# Changing a minibinder against SdhE, variant by variant

The target is FAD assembly factor SdhE from Rhodospirillales.

Target sequence: MTRADTPPSSPDGLPPDGPTREARVKRLKFRSGHRGTKELDILFGAFAERHLDGMAAAELDAFERLLDLPDLEVYDWISGAAEPPAGPVGALVARIRAFRFRPEV

Starting binder sequence: GRRERVRRLRELEREARRLLAEGSEERALAALILILAFRGSARRAAREPGADPEFIALARRIRDELMREFERQMAEAERRARQ

Co-folded model of the target and the binder:
Amino acid sequence: MTRADTPPSSPDGLPPDGPTREARVKRLKFRSGHRGTKELDILFGAFAERHLDGMAAAELDAFERLLDLPDLEVYDWISGAAEPPAGPVGALVARIRAFRFRPEV
Amino acid sequence: GRRERVRRLRELEREARRLLAEGSEERALAALILILAFRGSARRAAREPGADPEFIALARRIRDELMREFERQMAEAERRARQ
């Protein structure tokens, strides 16, 4: 393959092996099924499997933020016990609640 | 009123049971959204002045029964996928 380029470029000169979009989506799918609450693990795991492949980068950012939020708050939004926040996170909650894992066509 | 809330709760229960009876993983996941709504209904009702303990108990009981059925359906679907 390519040899190590010790003197070049500001970082390292090595090709980055950073996450691709595909690798990012795979990790988000894994995290979705391992939130720590059984019902949310099942629901978020299934939602991610069906929808993350089609999300733009900004939606993936919002989805990742939703995964970082506490299970109790997210549970209350999904169950209807509390209003979700405005903005992209709330829009994702609405999609999950609307029982639309893909367009009805 | 309260009686209308019970009627809507029972309509949701029937819908969740129909989805679970269809036996597909997709329908079971759709039912899970409805199952979570029973917990949401119970939590909202518990915050009201003069809370209705029978309504709260009903919503919780339905959620528990449906969750057990959901888990049975998901376990069966996983066995089928492995075969």
């Amino acid at each position: 393959m390519t040899r190590a380029d010790t003197p070049p470029s500001s970082p390292d000169g090595l090709p980055p092996d950073g996450p691709t979009r595909e690798a990012r989506v795979k990790r988000l799918k894994f995290r979705s099924g391992h939130r720590g609450t059984k019902e949310l693990d099942i629901l978020f795991g299934a939602f991610a499997e069906r929808h993350l492949d089609g999300m733009a980068a900004a939606e993936l950012d919002a989805f990742e933020r939703l995964l970082d939020l506490p299970d109790l708050e997210v549970y209350d939004w999904i169950s209807g016990a509390a209003e979700p926040p405005a903005g992209p996170v709330g829009a994702l909650v609405a999609r999950i609640r609307a029982f639309r894992f893909r367009p009805e066509v | 009123g309260r009686r209308e809330r019970v009627r809507r709760l029972r309509e949701l229960e029937r819908e969740a049971r129909r989805l679970l009876a269809e036996g597909s993983e997709e329908r079971a996941l759709a039912a899970l959204i409805l199952i979570l709504a029973f917990r949401g209904s119970a939590r909202r009702a518990a915050r009201e002045p003069g809370a209705d303990p029978e309504f709260i108990a009903l919503a919780r009981r339905i959620r528990d029964e449906l969750m057990r059925e959901f888990e049975r359906q998901m376990a069966e679907a996983e066995r089928r996928a492995r075969q």

All structures and binding effects described here are computed, and none has been measured.

1. With A30S+A51P, the binder ends up with better predicted binding than the starting design. In the binder's second helix, A30 only brushes target F99, and serine shifts that light contact to target R100 and F101. Loop position 51 makes no lasting contact as either residue. Proline may stiffen the loop, but the contacts leave the gain unexplained. This variant becomes the baseline.

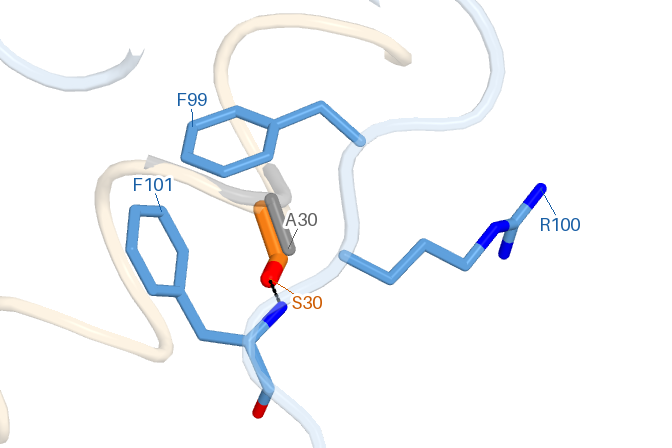
A30S beside target F99, R100 and F101, with the old side chain in gray, the new one in orange and target residues in blue. Each close-up shows one of several predicted models, with close polar atoms joined by dashes; the text follows the consensus of the predictions, so the two can differ.

2. Set against the baseline, R63F+M67K is predicted to outperform it. Both changes sit in the third helix. M67 rests against target E39, and lysine keeps that contact while adding a salt bridge. R63 grazes E39, whereas phenylalanine grazes target Y75 too. Pairing a positive charge with E39 is a plausible source of the gain, though neither change is tested alone. Both carry forward.

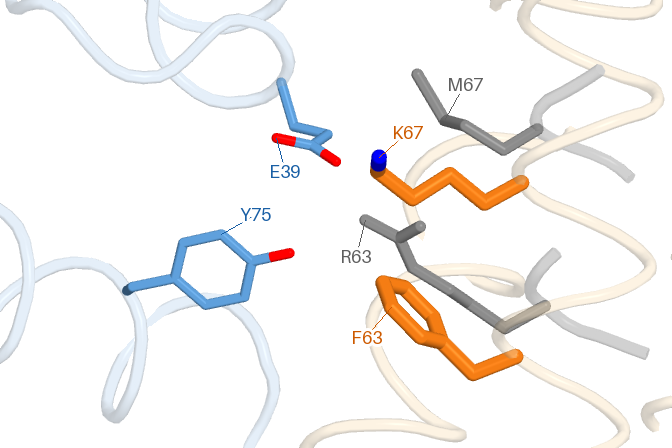
M67K and R63F with target E39 and Y75.

3. The predicted binding verdict on I33E+R47S is much worse. In the baseline's second helix, I33 nestles against target L43 and R97, while R47 forms a salt bridge with target D76 and a hydrogen bond to the backbone of A81. The variant has no reliable modelled placement. Glutamate probably suits the greasy site poorly, and serine lacks arginine's reach and charge. The baseline stays.

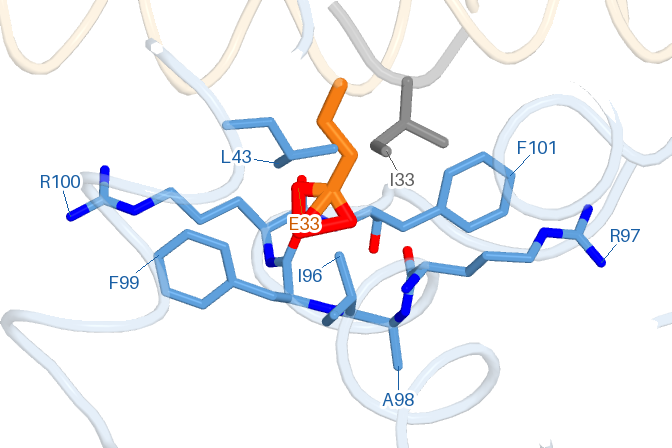
I33E among target L43, R97, F99 and F101.

4. As for A28L+S41R, the binder is expected to bind better. Neither of these second-helix positions holds a steady contact with the target, before or after, and binder R47 even loses its salt bridge to target D76. The contacts do not account for the gain, although a better-supported helix is one possibility. Both changes join the baseline.

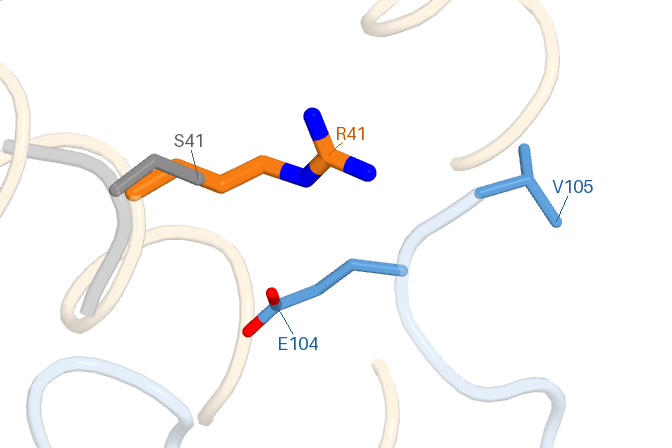
S41R shown with target E104 and V105.

5. R27W+A37P falls far short of the baseline in predicted binding. Tryptophan removes a positive binder charge from beside the similarly charged target R100 and lightly meets target P103. Position 37 skims target S79 as either residue. Proline is the likelier culprit, since it interrupts backbone hydrogen bonding in the middle of the second helix. Neither change is kept.

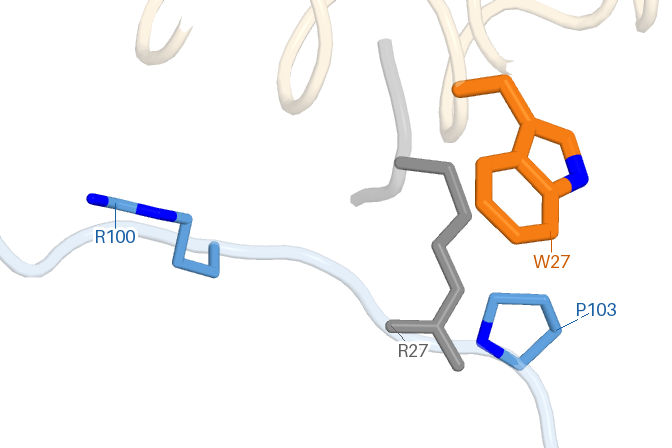
R27W with target R100 and P103.

6. For R8E+L36F, modelled binding worsens sharply. Position 8, in the first helix, has no steady target contact with either charge. In the second helix, L36 lies against target E39, Y75 and S79, and phenylalanine adds target L40, L43 and I78. Touching more need not mean fitting better: the ring may crowd the site, though the charge reversal could also matter. The pair is dropped.

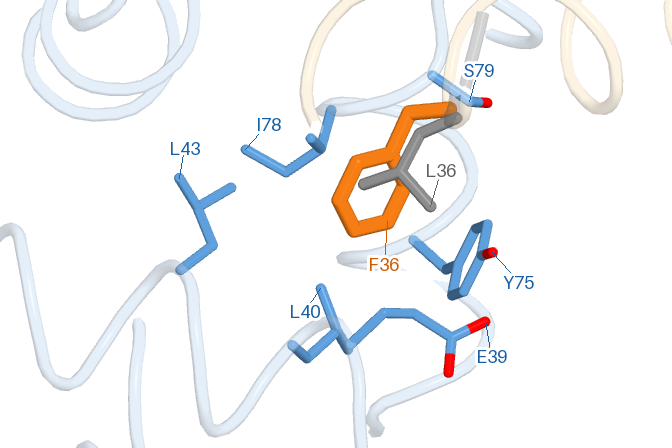
L36F among target E39, L40, L43, Y75, I78 and S79.

7. With R27D+F63Y, the binder is predicted to bind about as well as before. Aspartate ends the like-charge encounter with target R100 without finding a partner. Where F63 only skims target Y75, tyrosine's hydroxyl makes hydrogen bonds to Y75 and E39. Binder L34 also gains contact with R100, but binder K67 loses its packing against E39. These effects may cancel, and the baseline is unchanged.

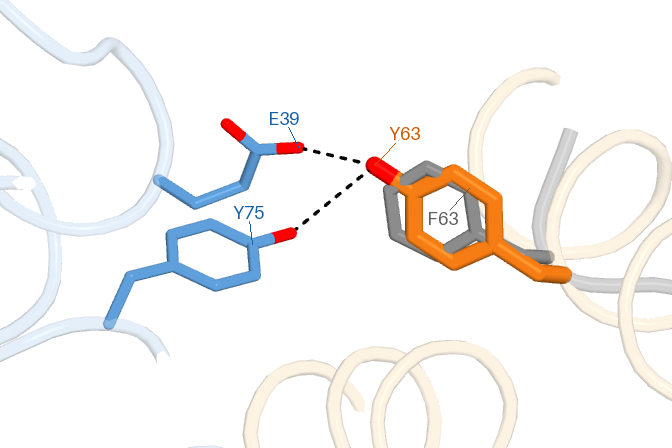
F63Y with target E39 and Y75.

8. I33G+R39L underperforms the baseline by a wide predicted margin. Binder I33 sits among target L43, R97, F99 and F101, while glycine retains only a faint touch on F101. Position 39, also in the second helix, leans on target Y75 as either arginine or leucine. That points toward position 33, where glycine probably leaves a hollow and loosens the helix. Both changes are discarded.

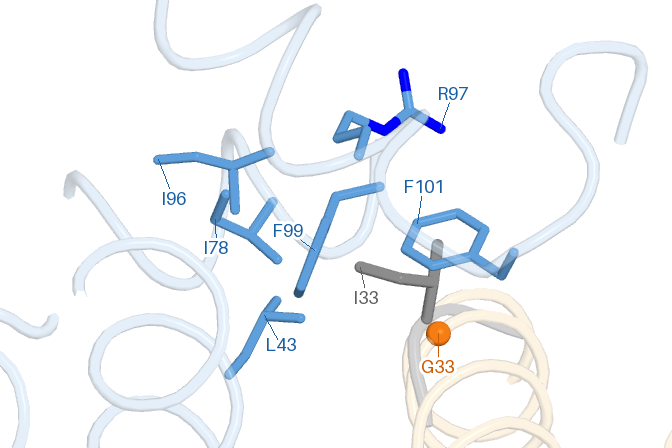
I33G among target L43, I78, I96, R97, F99 and F101.

9. The computed verdict on R44Q+F63W is much weaker binding. From the second helix, R44 donates a hydrogen bond to the backbone of target G80 and lies along A81. The shorter, neutral glutamine merely brushes G80. Tryptophan at 63 touches target Y75 as lightly as phenylalanine does. Losing the grip on the target's loop seems the likelier cause, and the baseline stands.

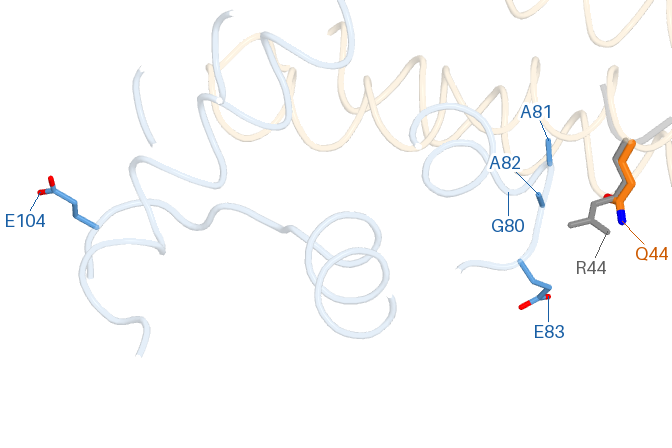
R44Q beside target G80, A81, A82 and E83.

10. As for E25D+E26A+L34F+R43S, predicted binding ends up far worse. All lie in the second helix. In the baseline, E25 has no steady partner, E26 grazes target R50 and R100, L34 rests on target F101, and R43 pairs with target D76 while contacting A81. The variant cannot be placed with confidence. Serine cannot replace the R43 salt bridge, but any of the changes could contribute. None is kept.

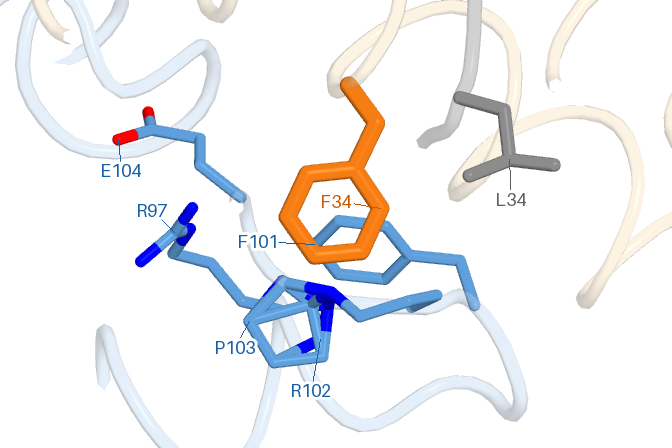
L34F, laid onto the earlier design's pose, with target R97, F101, R102, P103 and E104.

11. Against the baseline, S30I+I33W+K67R+E71R is expected to do much worse. Beforehand, binder S30 skims target F99 through F101, I33 fills the site by target L43, K67 pairs with target E39, and E71 brushes target K38. No trustworthy arrangement emerges for the variant. Tryptophan may overfill its site, and arginine at 71 would bring positive charge toward K38. The baseline remains.

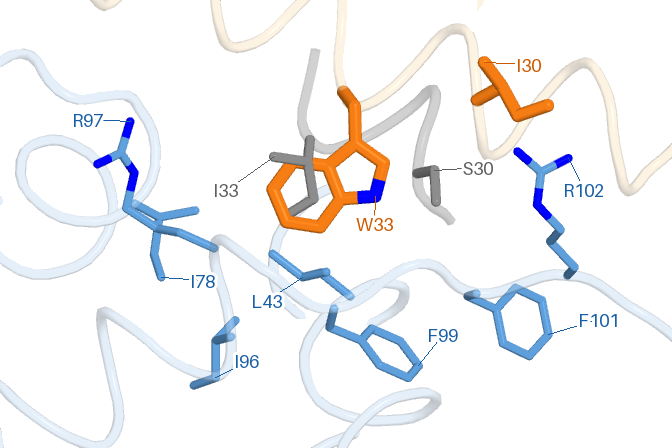
I33W and S30I with target L43, R97, F99 and F101.

12. For S24D+E26D+I62L+Q73E, modelled binding improves. E26 has only glancing contact with target R50 and R100, but the shorter aspartate forms a salt bridge with R50 and settles against target F101. Loop position 24 and third-helix positions 62 and 73 have no steady partners before or after. D26 offers the most visible explanation, though it is not isolated. The whole set enters the baseline.

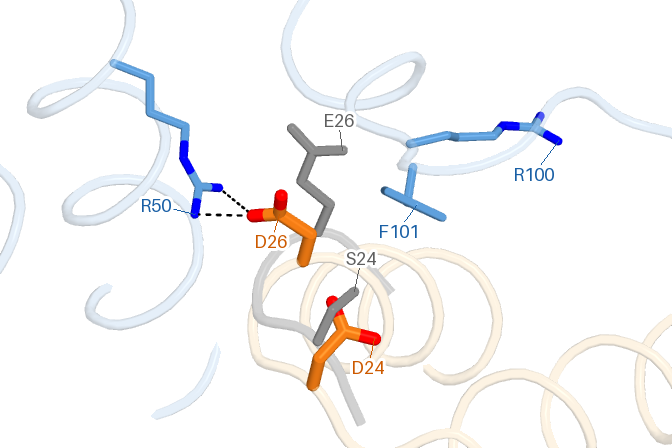
E26D and S24D with target R50, R100 and F101.

13. With S30K+G40W, the binder ends up far weaker in the prediction. By now S30 lies against target R100 and makes a hydrogen bond to the backbone of F101. G40, further along the second helix, just meets target S79, G80 and A81. The variant's placement is too uncertain to read, but both spots probably lack room for large side chains, and lysine could repel R100. Neither change carries forward.

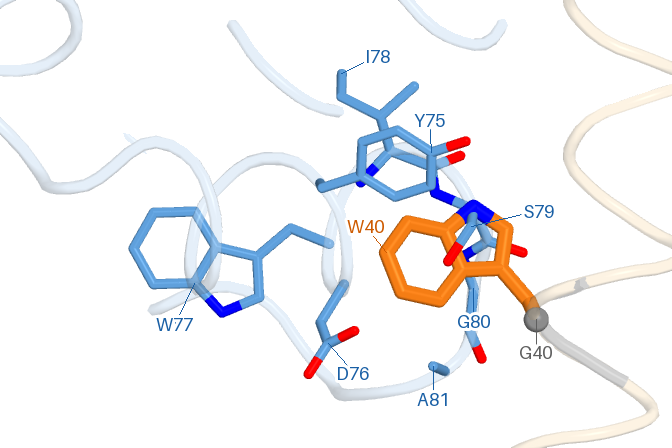
G40W, laid onto the earlier design's pose, with target S79, G80 and A81.

14. E22L+L29F is predicted to underperform the baseline. Position 22, in the first helix, makes no lasting target contact either way. Position 29, in the second, sits against target A46 and F99 as both leucine and phenylalanine. The ring may fit less comfortably, but the unchanged contacts give no clear reason for the loss. The baseline holds.

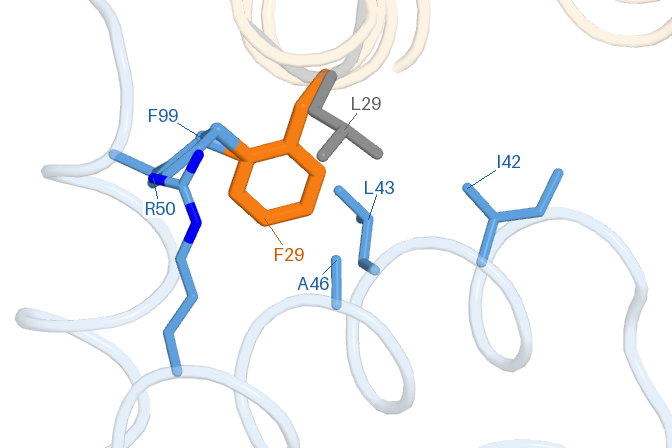
L29F among target I42, L43, A46, R50 and F99.

15. The predicted binding verdict on D26E+L29F is worse. Glutamate keeps the salt bridge to target R50 but gives up aspartate's contact with F101. Phenylalanine reaches target I42 as well as A46 and F99. Both variants containing L29F lose ground, which suggests leucine fits better, although the lost F101 contact may also count here. The pair is set aside.

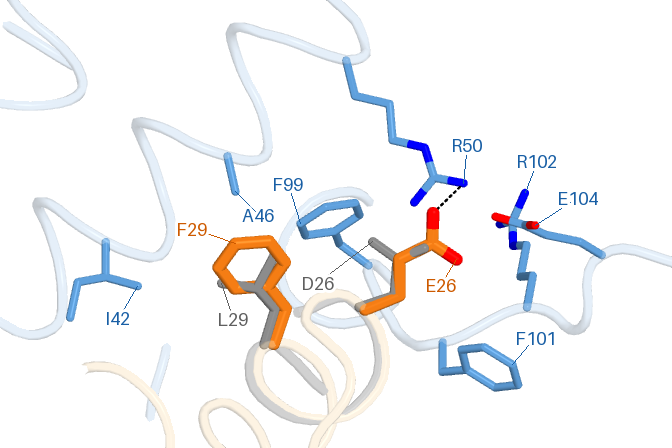
L29F and D26E with target I42, A46, R50, F99 and F101.

16. As for F63T+E71D, the binder is expected to bind worse. In the third helix, F63 lightly touches target E39 and Y75, and E71 brushes target K38. Their shorter replacements hold none of these contacts, and binder I33 slips off target R97. Both new residues also favor helices less, which may add to the cost. Neither is adopted.

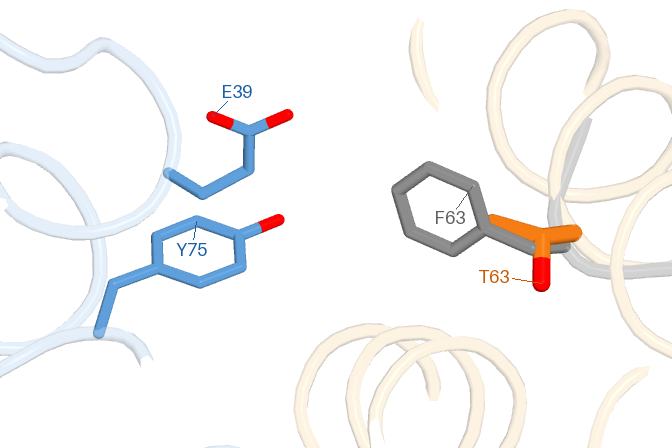
F63T with target E39 and Y75.

The best design overall is variant 12, which carries S24D+E26D+A28L+A30S+S41R+A51P+I62L+R63F+M67K+Q73E. Its modelled interface is confident, and its predicted binding is far better than the starting design's.

Final binder sequence: GRRERVRRLRELEREARRLLAEGDEDRLLSALILILAFRGRARRAAREPGPDPEFIALARRLFDELKREFEREMAEAERRARQ

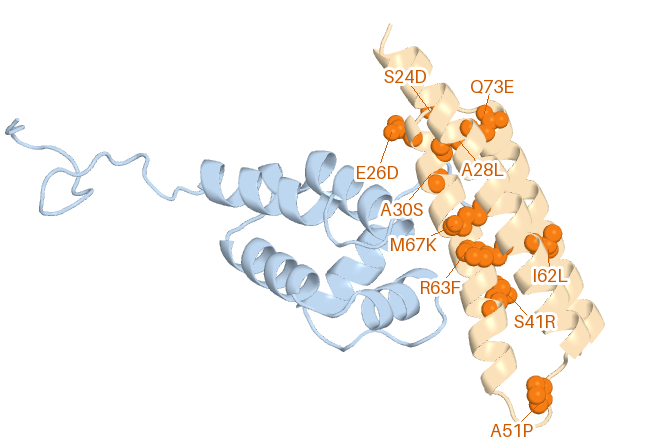
The final complex, with the target in pale blue, the binder in pale orange and side chains that differ from the start as orange spheres.

What does SdhE want from a binder? The predictions favor a helix with medium-sized hydrophobic side chains at its center. Binder L29 meets target A46 and F99, L32 meets E39, I42 and L43, I33 meets L43, R97 and F99, and L36 meets E39, Y75 and S79. From the neighboring helix, binder F70 covers target I42.

Around that core, they favor well-placed polar groups. Binder D26 pairs with target R50, S30 bonds to the backbone of target F101, and K67 pairs with target E39. Binder arginines hold the far end: R39 at target Y75, R43 at D76, R44 at E83 and the G80 backbone, and R47 at the A81 backbone. Binder position 63 appears to accept phenylalanine or tyrosine.

Because changes always come in groups, the cautions are inferences. The predictions lean against aromatic rings at binder 29 and 36, glutamate, glycine or tryptophan at 33, bulk at 30 and 40, proline at 37, and shorter, neutral replacements for the arginines at 43, 44 and 47.